User: The target is General stress protein from Sporosarcina newyorkensis.

Target sequence: MHEIFTTEQWEDLLDQSNEVPILLMKHSSTCPISLAAFDAFQRVETDLPKYYLIVQKSRPLSREIEGDLQIRHESPQLFLMKNGNVVWQATHYSIREPAITHAIQEHYA

Starting antibody Fv, numbered sequentially along each chain: VH: QVQLVESGGGLVKPGGSLRLSCVSSGFDIEKHSMSWVRQAPGGGLEWVANIYQIYGLKYYVDSVKGRFTSSRDNTKNSLFLQLNSLRAEDTGIYYCTRRHRGDGNWGQGTLVTVSS VL: DVVLTQSPLSLPVILGQPASISCRSSQSLDNGARRRSLNWFQQRPGQSPRRLIYKISNRDSGVPERFSGSGSGTDFTLEISRVEAEDVGIYYCMQRFQRPYTFGQGTKVEIK

The predicted pose of the binder on its target:
């Protein structure tokens, strides 16, 4: 998994999503719900690129992503993206290994 | 100050090759995505290649795919574009750019002329 | 590919007067993560292009307030509120909405 910090890295991820689907998580490093979601995300076995940002460290980036996607900010929040579009998302308690695995199977075949 | 300086352009016959260089200063090329853009003699601008910061991923427009290859040398803070199998339509000024918030930093360009 | 069509292609202007350049996209730029990714560039004679505006309406650092961008959907505009002598050059719109990223054909601004 790779941490992102900058708008440039976000733009690069969007370009990468034209080649393969990508996973991006907004993570709150001090929230127990977010820690559990992050652990679940980390454990998922996949060939898809996995990215995350830490909301407290990268607030301007988190806002840019919210504005670009027009999806209300949450943390934890996990996106599956293809061709610059969100094809699946989950927040809070919904971020679990089986849910992520099913989303990957549905959108990456 | 951010600066990008291209070199390596010249006159070459169709089917020939050139290697363009872009020497960067004022920022660390390793930490940024870079691009190549060309300008035809009539003024038209064309996005040619992206060299992403993450994983060294690369993208080329279809008109140059398989003929052009870009690379970076972080120890020289430099970006390169290898131009192979050149065609007359590849004639133009070649710029390197830093992709920060949509290509705010451009070099002065280097002229490539492909002519019999 | 997204095609950008600029009008006019040649724009004679009077110093101190407003000027306006249109850019029309072959498809809407309103939706998706790259929404509103329409930029404007200025190329002065003998110089490389310089970005003026990113994401429709955001001025780049050091760009005078007389430059403004607007638009949505398929129709976008660059405005110069009071043309100055240094504004002579070619202006391009550019989209980063969809690869391959593309430019308009350019609008040449000249003083009358």

Expert: All structures and binding outcomes here are computed predictions, not measurements.

User: What happens with heavy H100E and light R35K?

Expert: The mutant is predicted to bind more weakly. In CDR-H3, heavy His100 rests against target Glu8, whereas Glu100 makes no lasting contact, perhaps because like charges repel. In CDR-L1, light Lys35 still lies against target Gln70 but loses arginine's hydrogen bonds to it and to the Gly67 backbone.

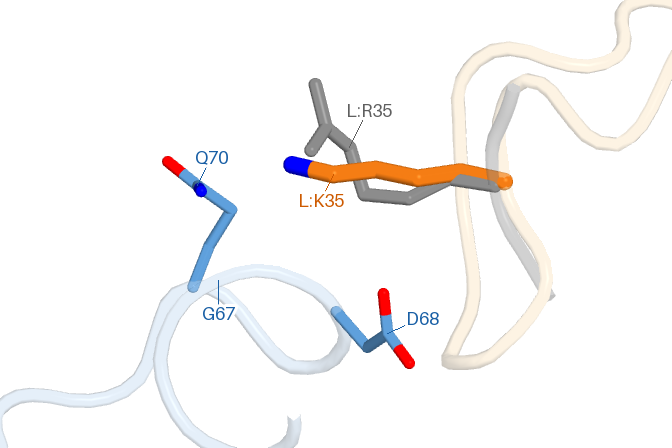
Light R35K near target Gly67, Asp68 and Gln70, with the old side chain gray, the new one orange and target residues blue. These views use one predicted model apiece and draw its polar contacts as dashes; the discussion ignores those that don't recur across predictions.

User: And light A33G with light R35K?

Expert: Weaker binding is predicted. Light Ala33 packs against target Leu14 and shares a backbone hydrogen bond with Gly84. Glycine, lacking the methyl group, only grazes target Asp68 and Leu69, while light Lys35 finds no stable partner.

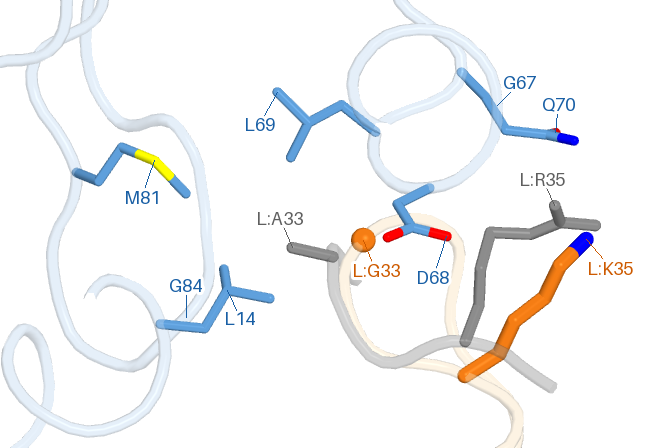
Light A33G and R35K near target Leu14, Gln70 and Gly84.

User: What about heavy S33K and light R96Y?

Expert: This pair is predicted to bind far more weakly, with no reliable placement on the target. In the parent, heavy Ser33 in CDR-H1 hydrogen-bonds to target Asp12, and light Arg96 in CDR-L3 just brushes target Glu11. Lysine may be too long for the serine's place, though either replacement could be responsible.

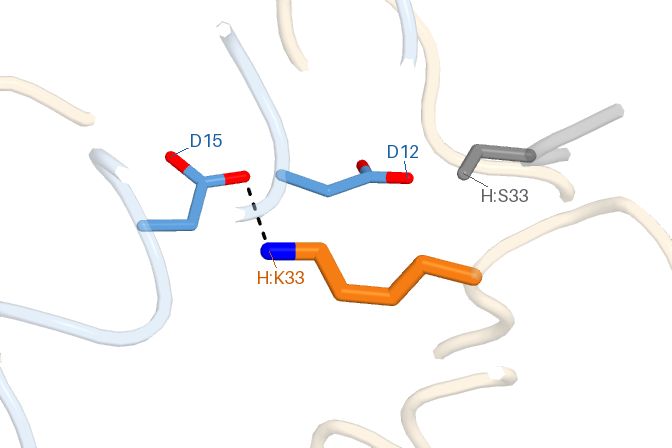
Heavy S33K near target Asp12 and Asp15.

User: How do heavy Y55G and heavy R101D fare?

Expert: The mutant is predicted to bind more tightly and becomes the parent. Heavy Tyr55 in CDR-H2 gives up its contacts with target His2 and Tyr51, and heavy Arg101 its salt bridge to target Glu64. Neither new residue engages much. Heavy Ile54 gains packing against target Leu13, but the contacts do not really explain the improvement.

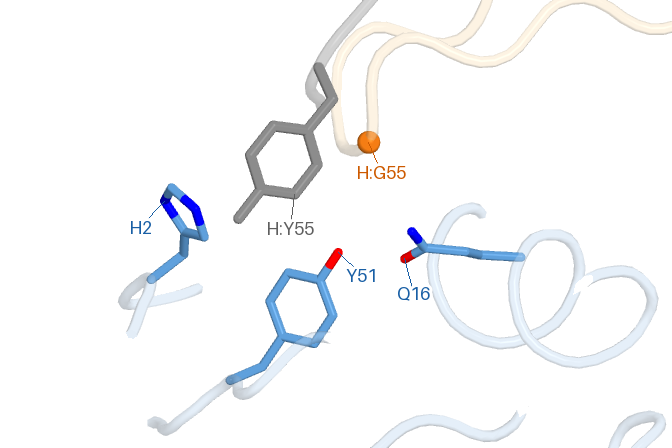
Heavy Y55G near target His2, Gln16 and Tyr51.

User: What do light R34F and light R35E do?

Expert: Predicted binding is far weaker, and the antibody shifts position. Light Arg34 lies against target Leu14, hydrogen-bonds to its backbone and to Asn18, and forms a salt bridge with Asp15. Phenylalanine keeps none of this, and light Glu35 leaves target Gln70. Swapping positive charge for negative probably suits this acidic surface poorly.

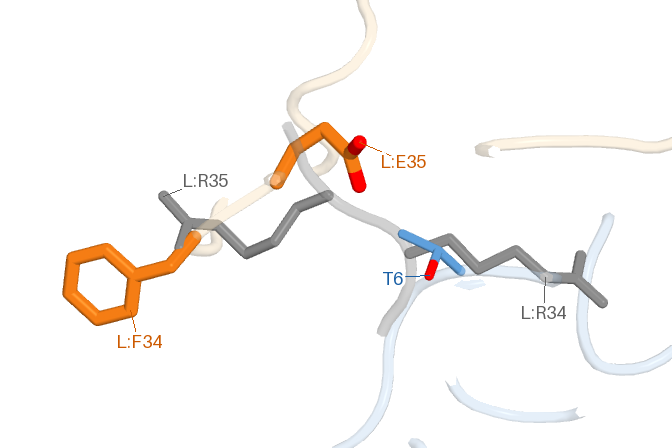
Light R34F and R35E near target Thr6, with the old binder overlaid on the new pose.

User: And heavy Q53T with heavy I54R?

Expert: These CDR-H2 replacements are predicted to bind more weakly. Heavy Gln53 only skims target Gln9 and Asp12, but heavy Ile54 nestles against target Gln9, Leu13 and Tyr51. Neither new residue holds a contact, and a charged arginine plausibly fits that largely nonpolar patch badly.

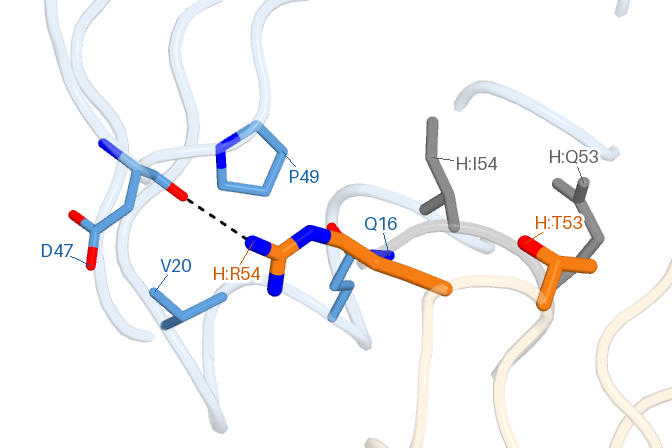
Heavy I54R and Q53T near target Gln16, Val20, Asp47 and Pro49, with the old binder overlaid on the new pose.

User: What about heavy Y52R and heavy Q53L?

Expert: Much weaker binding is predicted. Heavy Tyr52 lies over target Asp12 and Asp15 and hydrogen-bonds to the latter. Arginine keeps the packing and forms salt bridges with target Asp15 and Glu19, while heavy Leu53 adds a backbone hydrogen bond to target Asp12. Heavy Leu57 leaves target Gln16, but otherwise the contacts offer little explanation.

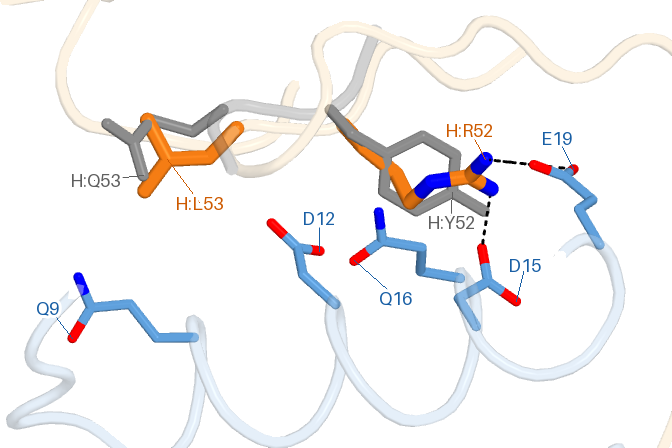
Heavy Y52R and Q53L near target Asp12, Asp15 and Glu19.

User: How do light A33G and light R35K behave in the current parent?

Expert: Here they are predicted to bind far more weakly. The pose moves, light Gly33 loses target Leu14 and Gly84, and light Lys35 trades target Gln70 for a salt bridge with Glu64. Light Arg34 also loses its bonds to target Asp15 and the Leu14 backbone, suggesting that its neighbours help position it.

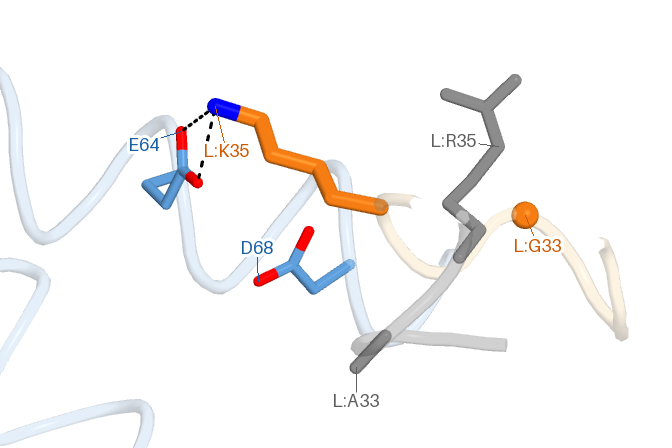
Light A33G and R35K near target Glu64 and Asp68, with the old binder overlaid on the new pose.

User: What happens with light R34Y and light Y101R?

Expert: The mutant is expected to bind much more weakly. Light Tyr34 preserves the packing against target Leu14 but none of arginine's polar bonds. In CDR-L3, light Arg101 loses tyrosine's hydrogen bond to target Asp15. Both replacements thus let go of the same aspartate, a likely reason for the drop.

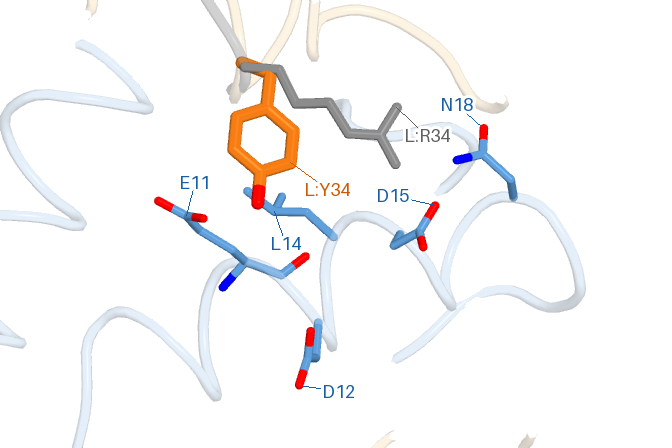
Light R34Y near target Leu14, Asp15 and Asn18.

User: And heavy I54L with light R34K?

Expert: The prediction is weaker binding. Heavy Leu54 keeps target Gln9 and Leu13 but exchanges Tyr51 for His2. Light Lys34 retains the packing on target Leu14 and the Asp15 salt bridge, yet loses the hydrogen bonds to Asn18 and the Leu14 backbone. Arginine's branched tip may reach partners that lysine cannot.

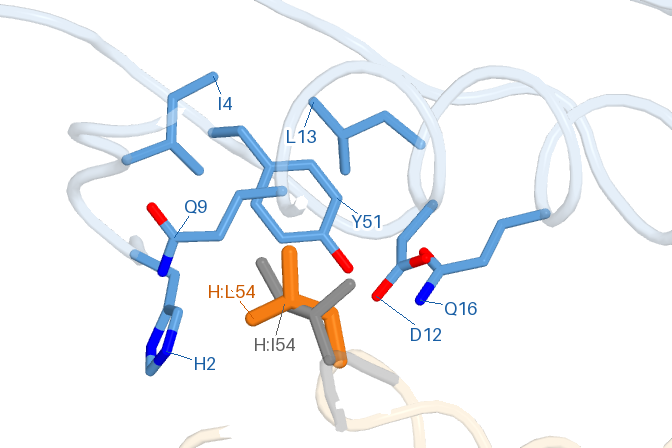
Heavy I54L near target His2, Gln9, Leu13 and Tyr51.

User: What about heavy I54M and light R96I?

Expert: This mutant is predicted to bind more weakly. Heavy Met54 keeps isoleucine's contacts and adds target Ile4, while light Ile96 loses a faint contact with target Glu11. The cost may be indirect, since light Arg34 gives up its hydrogen bonds to target Asn18 and the Leu14 backbone for one to the Glu11 backbone.

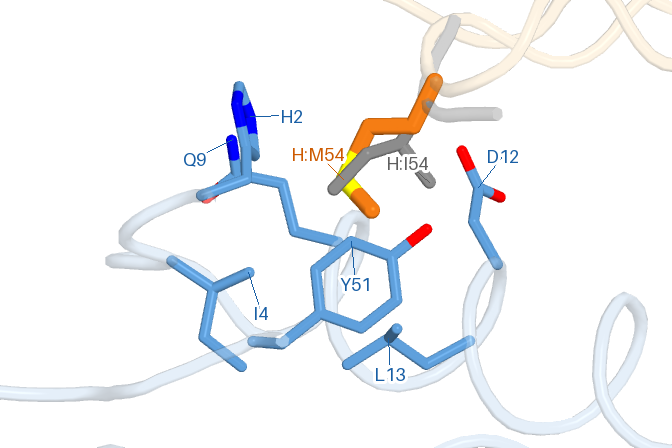
Heavy I54M near target Ile4, Gln9, Leu13 and Tyr51.

User: How do heavy G55Y and light R99L fare?

Expert: Together they are predicted to bind more tightly, making this mutant the parent. The restored heavy Tyr55 has no persistent contact. In CDR-L3, light Leu99 still packs against target Asp15 but lacks arginine's salt bridge to Glu19. The gain may arise elsewhere, as heavy Ser33 settles against target Glu8 and heavy Gln53 hydrogen-bonds to target Gln9 and, through its backbone, Asp12.

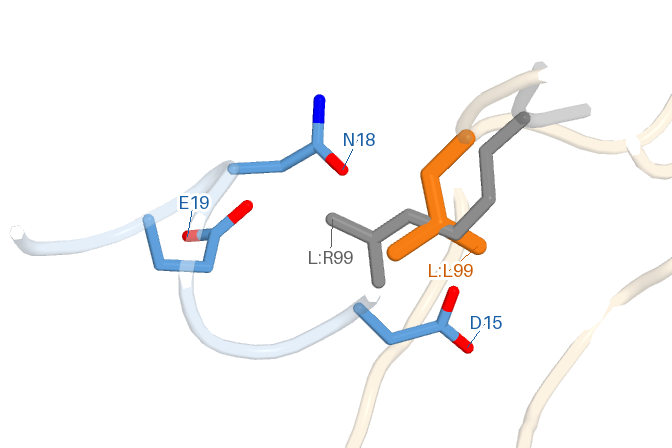
Light R99L near target Asp15, Asn18 and Glu19.

User: What do heavy Y52F and light R35K do?

Expert: Binding is predicted to be far weaker. Heavy Phe52 still covers target Asp12 and Asp15 but has no hydroxyl to bond with Asp15. Light Lys35 loses arginine's hydrogen bonds to the backbone of target Gly67 and Asp68. Heavy Ser33 also leaves target Glu8, so the cost cannot be assigned to one contact.

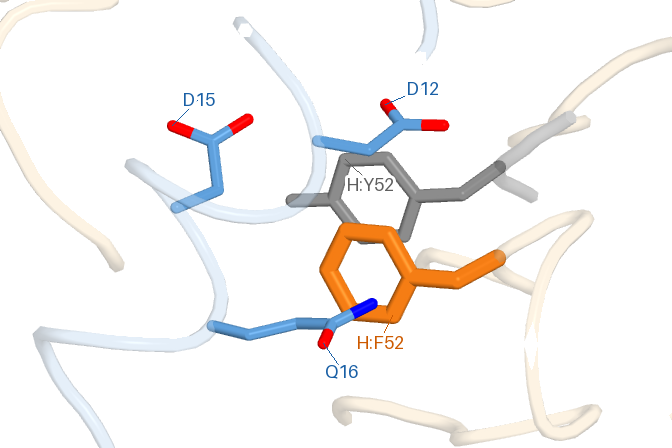
Heavy Y52F near target Asp12, Asp15 and Gln16.

User: And heavy L57I with light A33G?

Expert: The mutant is predicted to bind far more weakly, in an altered pose. In CDR-H2, heavy Ile57 keeps leucine's contact with target Gln16 and adds Glu19. Light Gly33 loses alanine's packing against target Leu14 and Asp68, and heavy His32 and Ser33 release target Glu8. Glycine may loosen CDR-L1, though it never appears without another replacement.

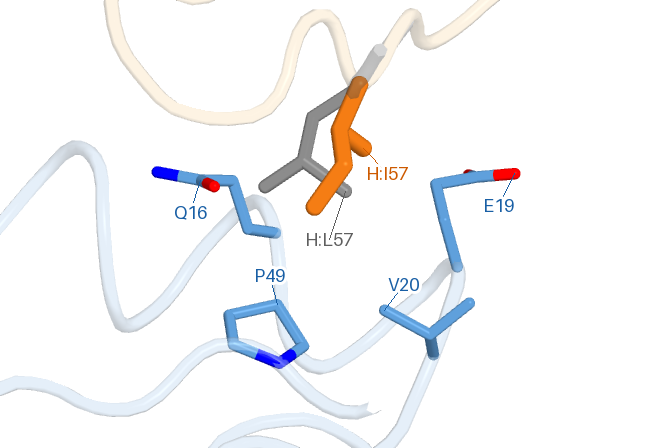
Heavy L57I near target Gln16 and Glu19, with the old binder overlaid on the new pose.

User: What about heavy I54F and light R35K?

Expert: Predicted binding is about the same, so the parent stays. Heavy Phe54 lies against target His2 and Tyr51, where isoleucine contacts Gln9 and Asp12, and light Lys35 disengages. New packing by heavy Tyr55 on target His2 and Pro49 may, together with the phenylalanine, offset the losses.

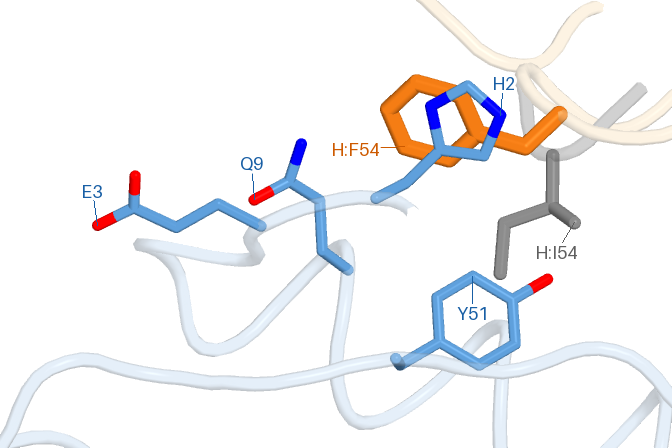
Heavy I54F near target His2, Gln9 and Tyr51, with the old binder overlaid on the new pose.

User: And heavy S33E with heavy I54T?

Expert: Far weaker binding is predicted, and no dependable pose emerges. In the parent, heavy Ser33 hydrogen-bonds to target Glu8 and Asp12, and heavy Ile54 packs against target Gln9 and Asp12. Glutamate would probably crowd and repel those acids, while threonine offers less nonpolar surface.

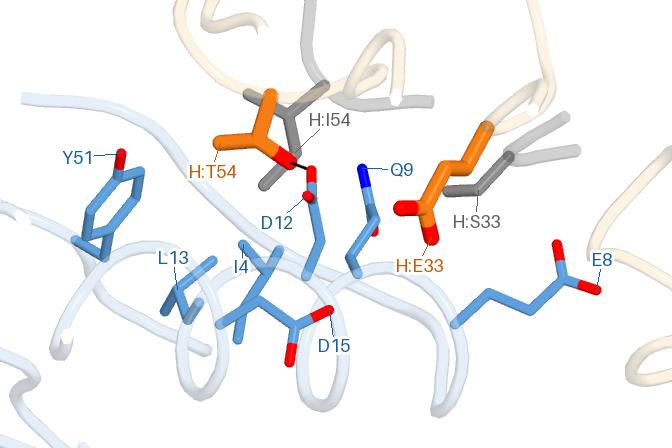
Heavy I54T and S33E near target Glu8, Gln9 and Asp12.

User: Which design is best overall?

Expert: The current parent, carrying heavy R101D and light R99L, is predicted to bind far more tightly than the start, with a confidently modelled interface.

Its sequence: VH: QVQLVESGGGLVKPGGSLRLSCVSSGFDIEKHSMSWVRQAPGGGLEWVANIYQIYGLKYYVDSVKGRFTSSRDNTKNSLFLQLNSLRAEDTGIYYCTRRHDGDGNWGQGTLVTVSS VL: DVVLTQSPLSLPVILGQPASISCRSSQSLDNGARRRSLNWFQQRPGQSPRRLIYKISNRDSGVPERFSGSGSGTDFTLEISRVEAEDVGIYYCMQRFQLPYTFGQGTKVEIK

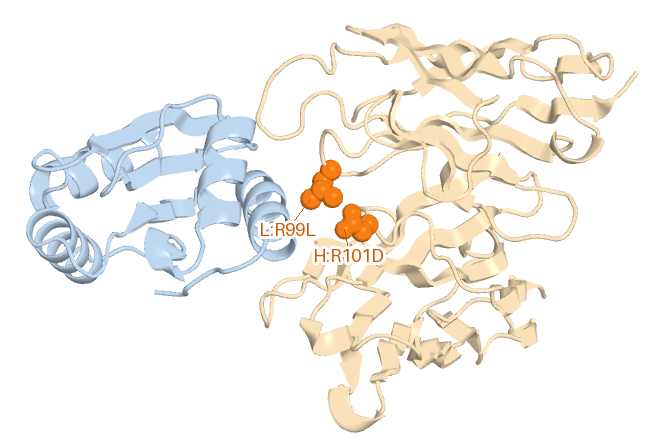
The final complex, with the target pale blue, the binder pale orange and side chains that differ from the start as orange spheres.

User: What does this target want from a binder?

Expert: The predictions favor a close fit along the target's acidic helix, from Glu8 to Asn18, although paired replacements leave individual contributions uncertain. Target Asp15 is central, meeting arginines at heavy 99 and light 34 and tyrosine hydroxyls at heavy 52 and light 101. Heavy Arg99 also pairs with target Glu11 and Asp12, while heavy His32 and His100 contact target Glu8.

Heavy 33 favors a small serine, heavy 53 a hydrogen-bonding glutamine, and heavy 54 a hydrophobic isoleucine or perhaps phenylalanine. Light 33 favors alanine against target Leu14, and light 35 an arginine reaching the backbone of target Gly67 and Asp68.

The predictions argue against long charged residues at heavy 33, polar ones at heavy 54, glycine at light 33, and replacing light Arg34 or heavy Tyr52. Positive charge alone is not enough, since the best design does without the starting salt bridges from heavy 101 and light 99.